# Tuning a nanobody against the putative N-acetyltransferase YjaB

Target, YjaB: MNKGDIRRAQVADAPAMARIVSDWEAATDWMPSIYGPEEIADMIREAMPEREMWVAGNPIEGYLSFDPKVNRVGGLYCRKTGAGLGKALMEKAKEGRDFIWLHTHEANEAAQRFYKREGFEEVSRHDGDIHKGLREVRMEWRR

Starting nanobody: QVQLQESGGGLVQPGGSLRLSCAASGTVIKLYPMGWYRQAPGKERELVASIFGNGKTNYAESVEGRFTISRDNVKNTLYLQMNSLKPEDTAMYYCRDGYHDSWGQGTQVTVSS

Structure prediction before any mutation:
Amino acid sequence: MNKGDIRRAQVADAPAMARIVSDWEAATDWMPSIYGPEEIADMIREAMPEREMWVAGNPIEGYLSFDPKVNRVGGLYCRKTGAGLGKALMEKAKEGRDFIWLHTHEANEAAQRFYKREGFEEVSRHDGDIHKGLREVRMEWRR
Amino acid sequence: QVQLQESGGGLVQPGGSLRLSCAASGTVIKLYPMGWYRQAPGKERELVASIFGNGKTNYAESVEGRFTISRDNVKNTLYLQMNSLKPEDTAMYYCRDGYHDSWGQGTQVTVSS
């Protein structure tokens, strides 16, 4: 992966980023689609000043949202798996840090396998996320 | 470190009301998604209600119209007003800061005739 493939997200990227999330939710049978792509784009825009958001690809094919105040990966989405985009985006969250954490859904076994390959360890499970009530797994990474 | 302390549980007859409180420290509840969960004996903990930084709320279908989540940002306290209580509402109720992944110790609500 090189710098030409990863860059900081800009406000104008929000619709493309939101479409990745919306398409993933539509293709994921256990994930309720509560918000449409325009609502998701608004949420991304609102969060952008307080987050480090990175996009991959041209056209955009993946993005990561990271909160440096609490060392939390808020989201990681890629249209294609196995192309190294997820790893490249995750390296932006790890860069300069010794500790980061995230939640992922219990049903999202593919994401859990990816995070384990990236050096994350499961530390707890929760009975439901605060938005949808879906079971969550907390995972942590330490350099 | 976030600390959450629930109170206001108790024994109440069907049709009655209770108000739960969650006093928070180490967080600013207006900035983060806050929620109430409950766990009945032998069941998994489930989301009951949540309130977000912009004031938007969300409710489990089983409690909508009967329960109201609210907060006092000056006292940094989260509330759950529970009306028209039913025996199936019997559970341990927990407060959660969903962003920091922090939980209170719980307060018991028992609805029995």

The starting nanobody sat against YjaB's D127–R135 loop, whose exposed backbone offered hydrogen-bond partners, and reached nearby strand residues including D67, R72, H103 and E136. Numbering is sequential along each chain, with no antibody scheme.

All structures and binding effects here came from computer prediction, not laboratory measurement. Each round mutated the reference, the best design so far.

## Round 1: F52I and G98M

With F52I and G98M included, the nanobody was predicted to underperform the reference. F52 in CDR2 had packed against the target's I130 and H131, while G98 in CDR3 only grazed H103 and I130. The variant had no reliable pose. Losing the ring or crowding the glycine's spot could each have hurt.

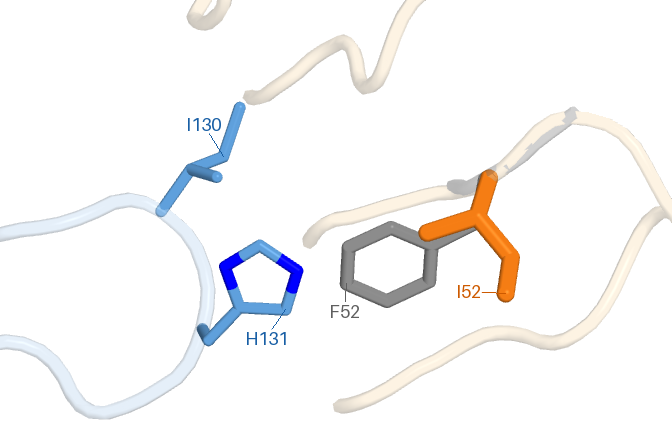
F52I on the earlier pose beside target I130 and H131, with the old side chain gray, the new one orange and target residues blue. Throughout, dashed lines are the polar contacts of just the one model drawn; only those that persist from model to model count as bonds in the text.

## Round 2: F52D and R96N

F52D in CDR2 and R96N in CDR3 together weakened predicted binding. R96 had hydrogen-bonded to the target's G128 backbone and formed a salt bridge with E136. The model could not place this variant confidently. Asparagine lacks arginine's reach and charge, and aspartate poorly replaces a hydrophobic ring, so either was a plausible cause.

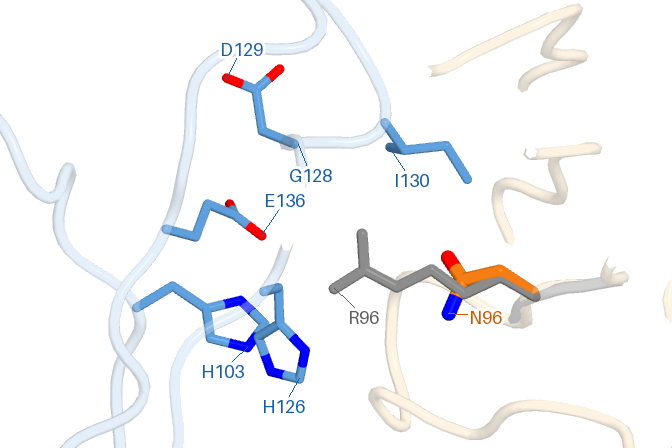
R96N on the earlier pose, near target G128, I130 and E136.

## Round 3: Y32F and N54G

Following Y32F and N54G, the complex showed about the same predicted binding. Neither position, in CDR1 and CDR2 respectively, touched the target consistently before or after. Framework contacts around the target's loop shuffled, and the reference stayed.

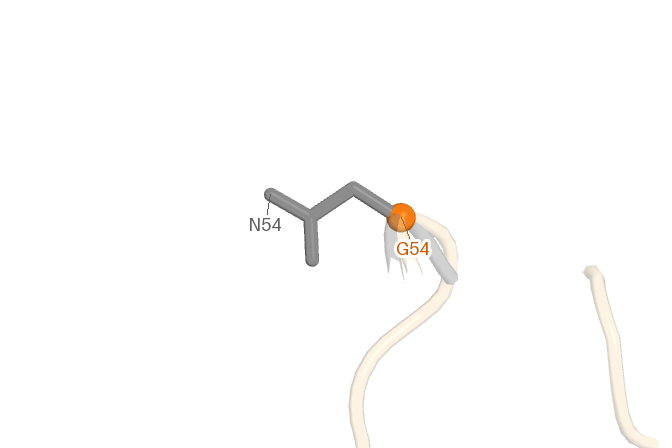
N54G with the old binder laid onto the new pose, and no target residue close enough to draw.

## Round 4: R96K

Carrying R96K, the nanobody was expected to fall short of the reference, and its pose became uncertain. Lysine kept the charge, which suggested that engaging both the target's G128 backbone and E136 took arginine's broad, hydrogen-bonding guanidinium group.

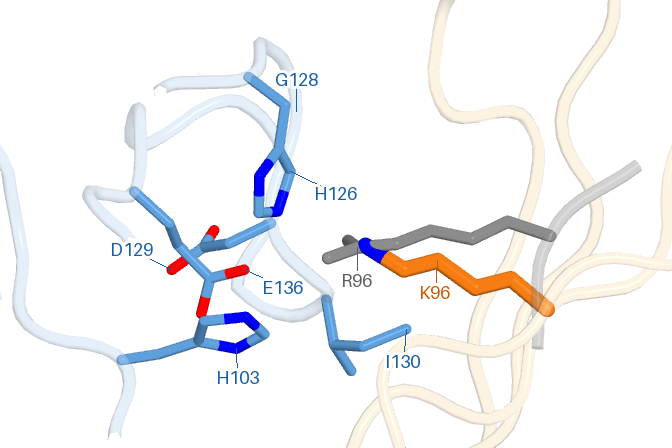
R96K near target G128, I130 and E136.

## Round 5: M34Y

The CDR1 mutation M34Y left predicted binding essentially as it was. Both side chains merely brushed the target's I130, so the ring apparently added little. It was not kept.

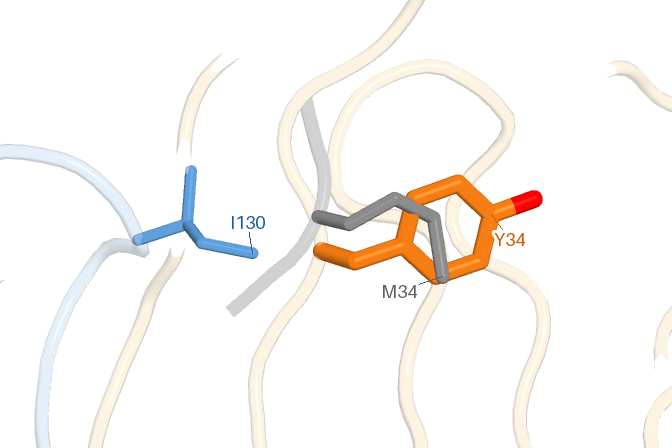
M34Y beside target I130.

## Round 6: Y99F

Following Y99F, the complex showed improved predicted binding. Y99 in CDR3 had hydrogen-bonded to the target's D67 and packed against D67 and R72. F99 instead lay against A47 and R51, with a backbone hydrogen bond to R72. Removing the hydroxyl probably let the ring settle onto nonpolar parts of this neighboring patch.

Elsewhere, the nanobody's N54 gained contact with target E39, and its D101 lost a salt bridge to target R138. This became the reference.

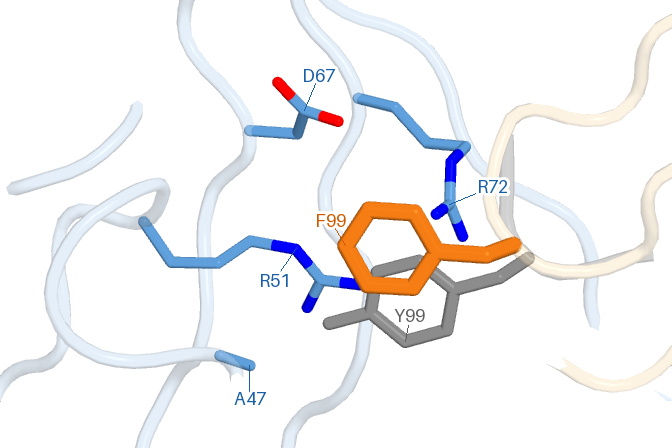
Y99F with the old binder laid onto the new pose, among target A47, R51, D67 and R72.

## Round 7: S50D

With S50D, the nanobody was predicted to bind far worse than the reference. S50 in CDR2 had nestled against the target's I130 and hydrogen-bonded to its backbone. No dependable pose emerged, perhaps because aspartate forced a charge into a snug spot suited to a small hydroxyl.

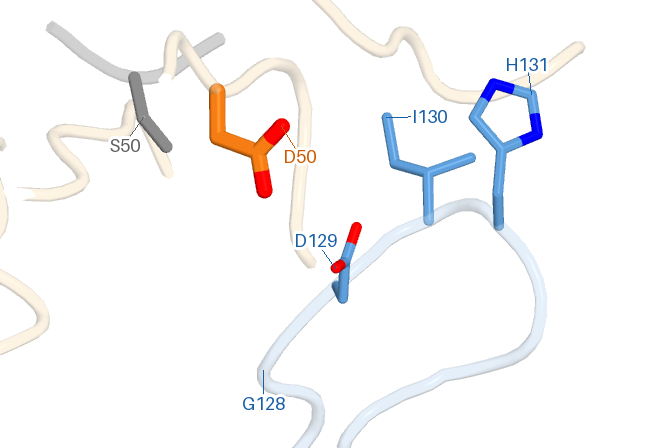
S50D beside the target's G128–H131 stretch.

## Round 8: S50Y and D101E

S50Y in CDR2 and D101E in CDR3 sharply weakened predicted binding, leaving the placement unresolved. The nanobody's D101 had packed on target W101 and hydrogen-bonded to H103. A longer acid might have misaligned that bond, or tyrosine might have crowded the target's I130. The pair could not separate these explanations.

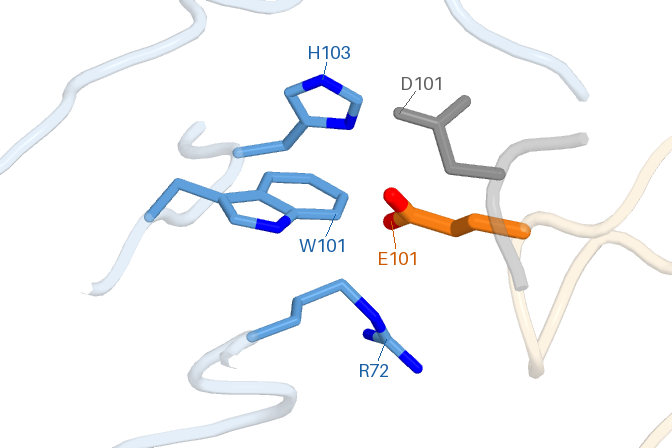
D101E near target R72, W101 and H103.

## Round 9: S50E

Following S50E, predicted binding was severely impaired, again without a trustworthy pose. Every replacement tried for this serine was larger and unable to copy its short hydroxyl, suggesting little spare room against the target's I130.

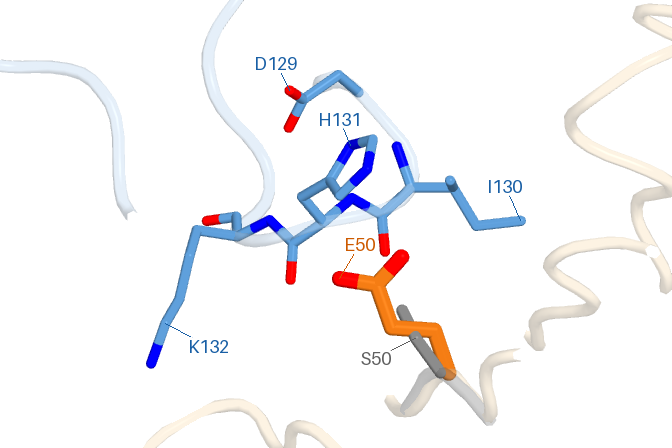
S50E on the earlier pose, beside the target's D129–K132 stretch.

## Round 10: F52W

With F52W, the nanobody was predicted to outbind the reference by a wide margin. By now F52 packed against the target's I34, Y35, I130 and H131. Tryptophan traded I130 for K132 and added a hydrogen bond to the H131 backbone. Its broader ring and indole NH seemed well suited to spanning these two target loops.

The nanobody's S50 also gained a hydrogen bond to the H131 backbone, though it stopped packing on I130. F52W joined Y99F in the reference.

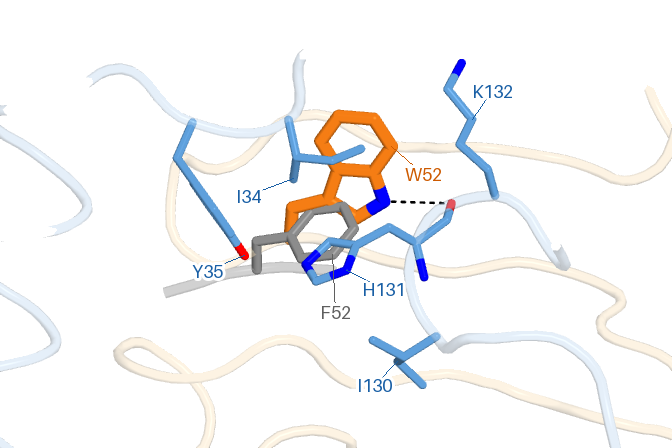
F52W among target I34, Y35, I130, H131 and K132.

## Round 11: L31N and Y32F

The CDR1 pair L31N and Y32F greatly weakened predicted binding. L31 had packed against the target's helical E46, which Y32 only skimmed. With no credible pose for the variant, neither mutation could be singled out here.

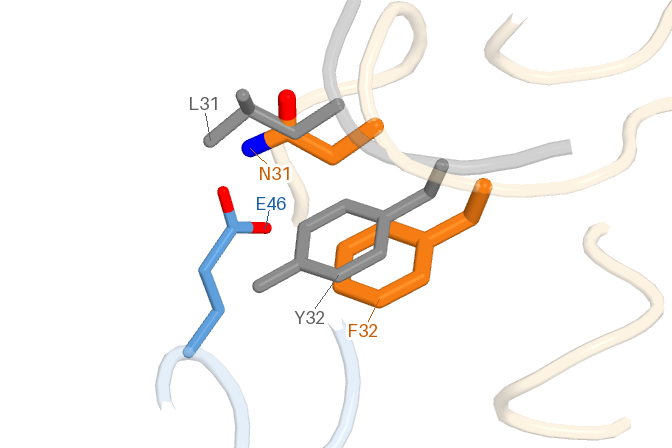
L31N and Y32F beside target E46.

## Round 12: L31N and N54G

Following L31N and N54G, the complex showed much poorer predicted binding and no settled pose. Unlike in round 3, the nanobody's N54 now rested on target Y35 and E39. Glycine removed that side chain, but L31N could also have explained the drop.

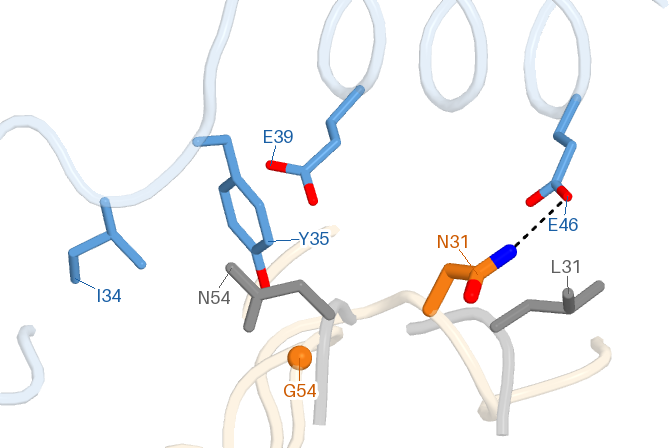
L31N and N54G near target I34, Y35, E39 and E46.

## Round 13: Y32F

With Y32F alone, the nanobody was expected to trail the reference badly, and the model could not position it reliably. Y32's faint contact with target E46 did not explain so large a loss. The mutation had been tolerated alongside N54G in round 3, so its effect apparently depended on the surrounding design.

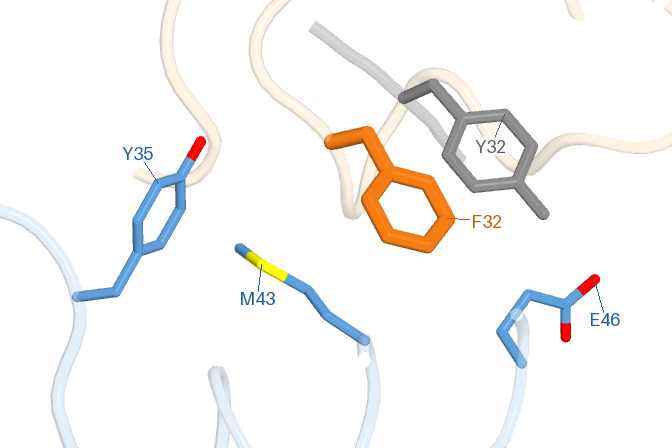
Y32F near target Y35, M43 and E46.

## Round 14: L31N

L31N by itself in CDR1 cut predicted binding steeply and left the pose in doubt. Leucine's packing against target E46, or its shaping of CDR1, may have been beyond the more polar asparagine. This mutation alone could have accounted for rounds 11 and 12.

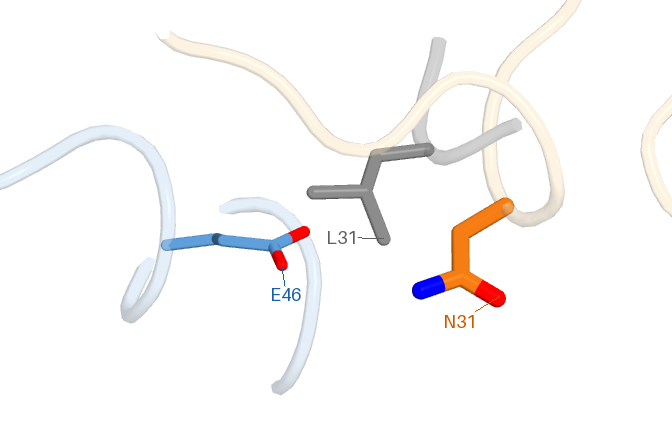
L31N beside target E46.

## Round 15: Y32R and N58S

Following Y32R and N58S, the complex showed much stronger predicted binding. Where Y32 had hardly reached the target's E46, R32 formed salt bridges with E46 and E50, a natural match for this acidic helix face. In CDR2, N58 had hydrogen-bonded to the target's H131 backbone and packed on K132, whereas S58 only grazed them.

The nanobody's V2 and G26 also gained contacts with target K69, and F99 with target E50. The salt bridges looked the likelier source of improvement, but neither mutation was tested alone. Both were carried forward.

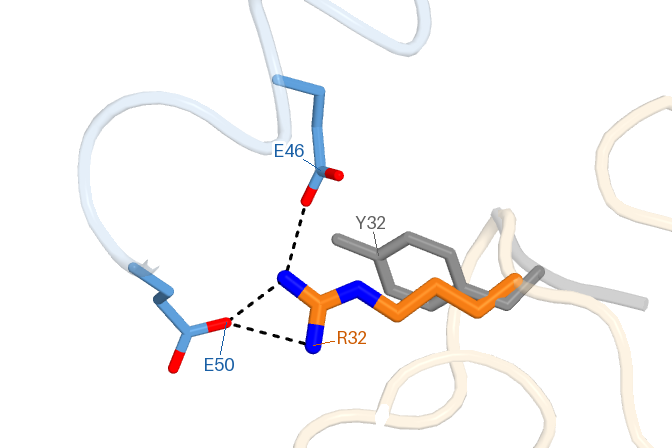
Y32R beside target E46 and E50.

## Round 16: W52F

With the reversion W52F, the nanobody was predicted to underperform the reference. Phenylalanine kept packing on the target's I34, Y35 and H131, but lost K132 and the hydrogen bond to the H131 backbone. The nanobody's S50 lost its bond to that backbone too. This supported the reading of round 10, and tryptophan stayed.

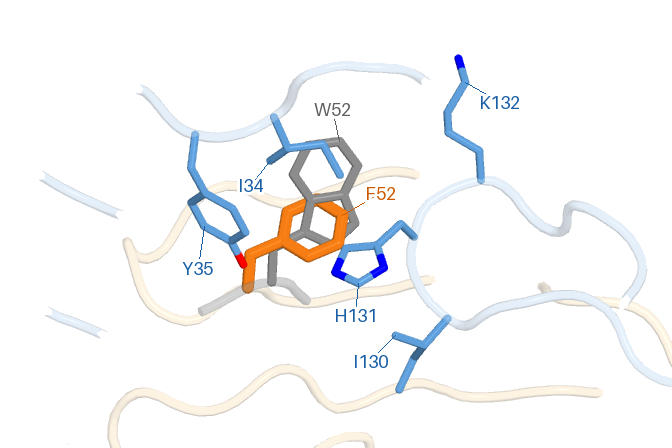
W52F among target I34, Y35, I130, H131 and K132.

## What YjaB wants from a binder

The best design came from round 15 and carried Y32R, F52W, N58S and Y99F. It had a confidently modelled interface and was predicted to bind far better than the start.

Final nanobody: QVQLQESGGGLVQPGGSLRLSCAASGTVIKLRPMGWYRQAPGKERELVASIWGNGKTSYAESVEGRFTISRDNVKNTLYLQMNSLKPEDTAMYYCRDGFHDSWGQGTQVTVSS

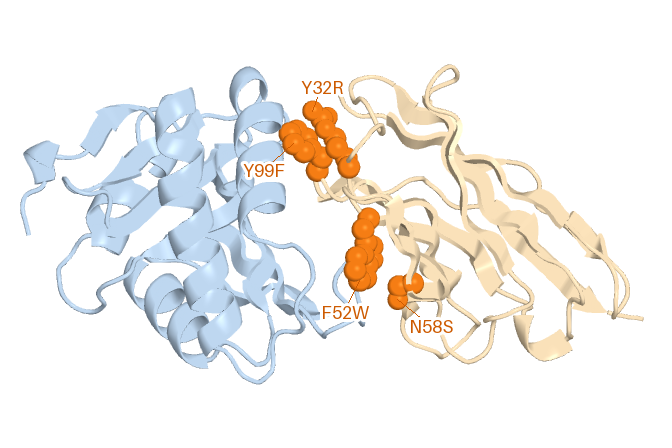
The final complex, with the target pale blue, the binder pale orange and side chains that differ from the start as orange spheres.

The predictions favored hydrogen bonds to the backbone of the target's G128–H131 stretch, supplied by the nanobody's Y37, S50, W52 and R96. Position 50 suited a small serine, and position 52 a tryptophan reaching across to target I34 and Y35. Position 96 suited arginine, which also paired with target E136.

Along the target's helix, they favored phenylalanine at nanobody position 99, against A47 and R51, and leucine over asparagine at 31. Arginine at 32 complemented target E46 and E50, although its benefit was only seen together with N58S.

The predictions argued against acids and probably bulk at nanobody position 50, a smaller side chain at 52, lysine at 96 and, once CDR1 lay against the helix, asparagine at 31 or phenylalanine at 32.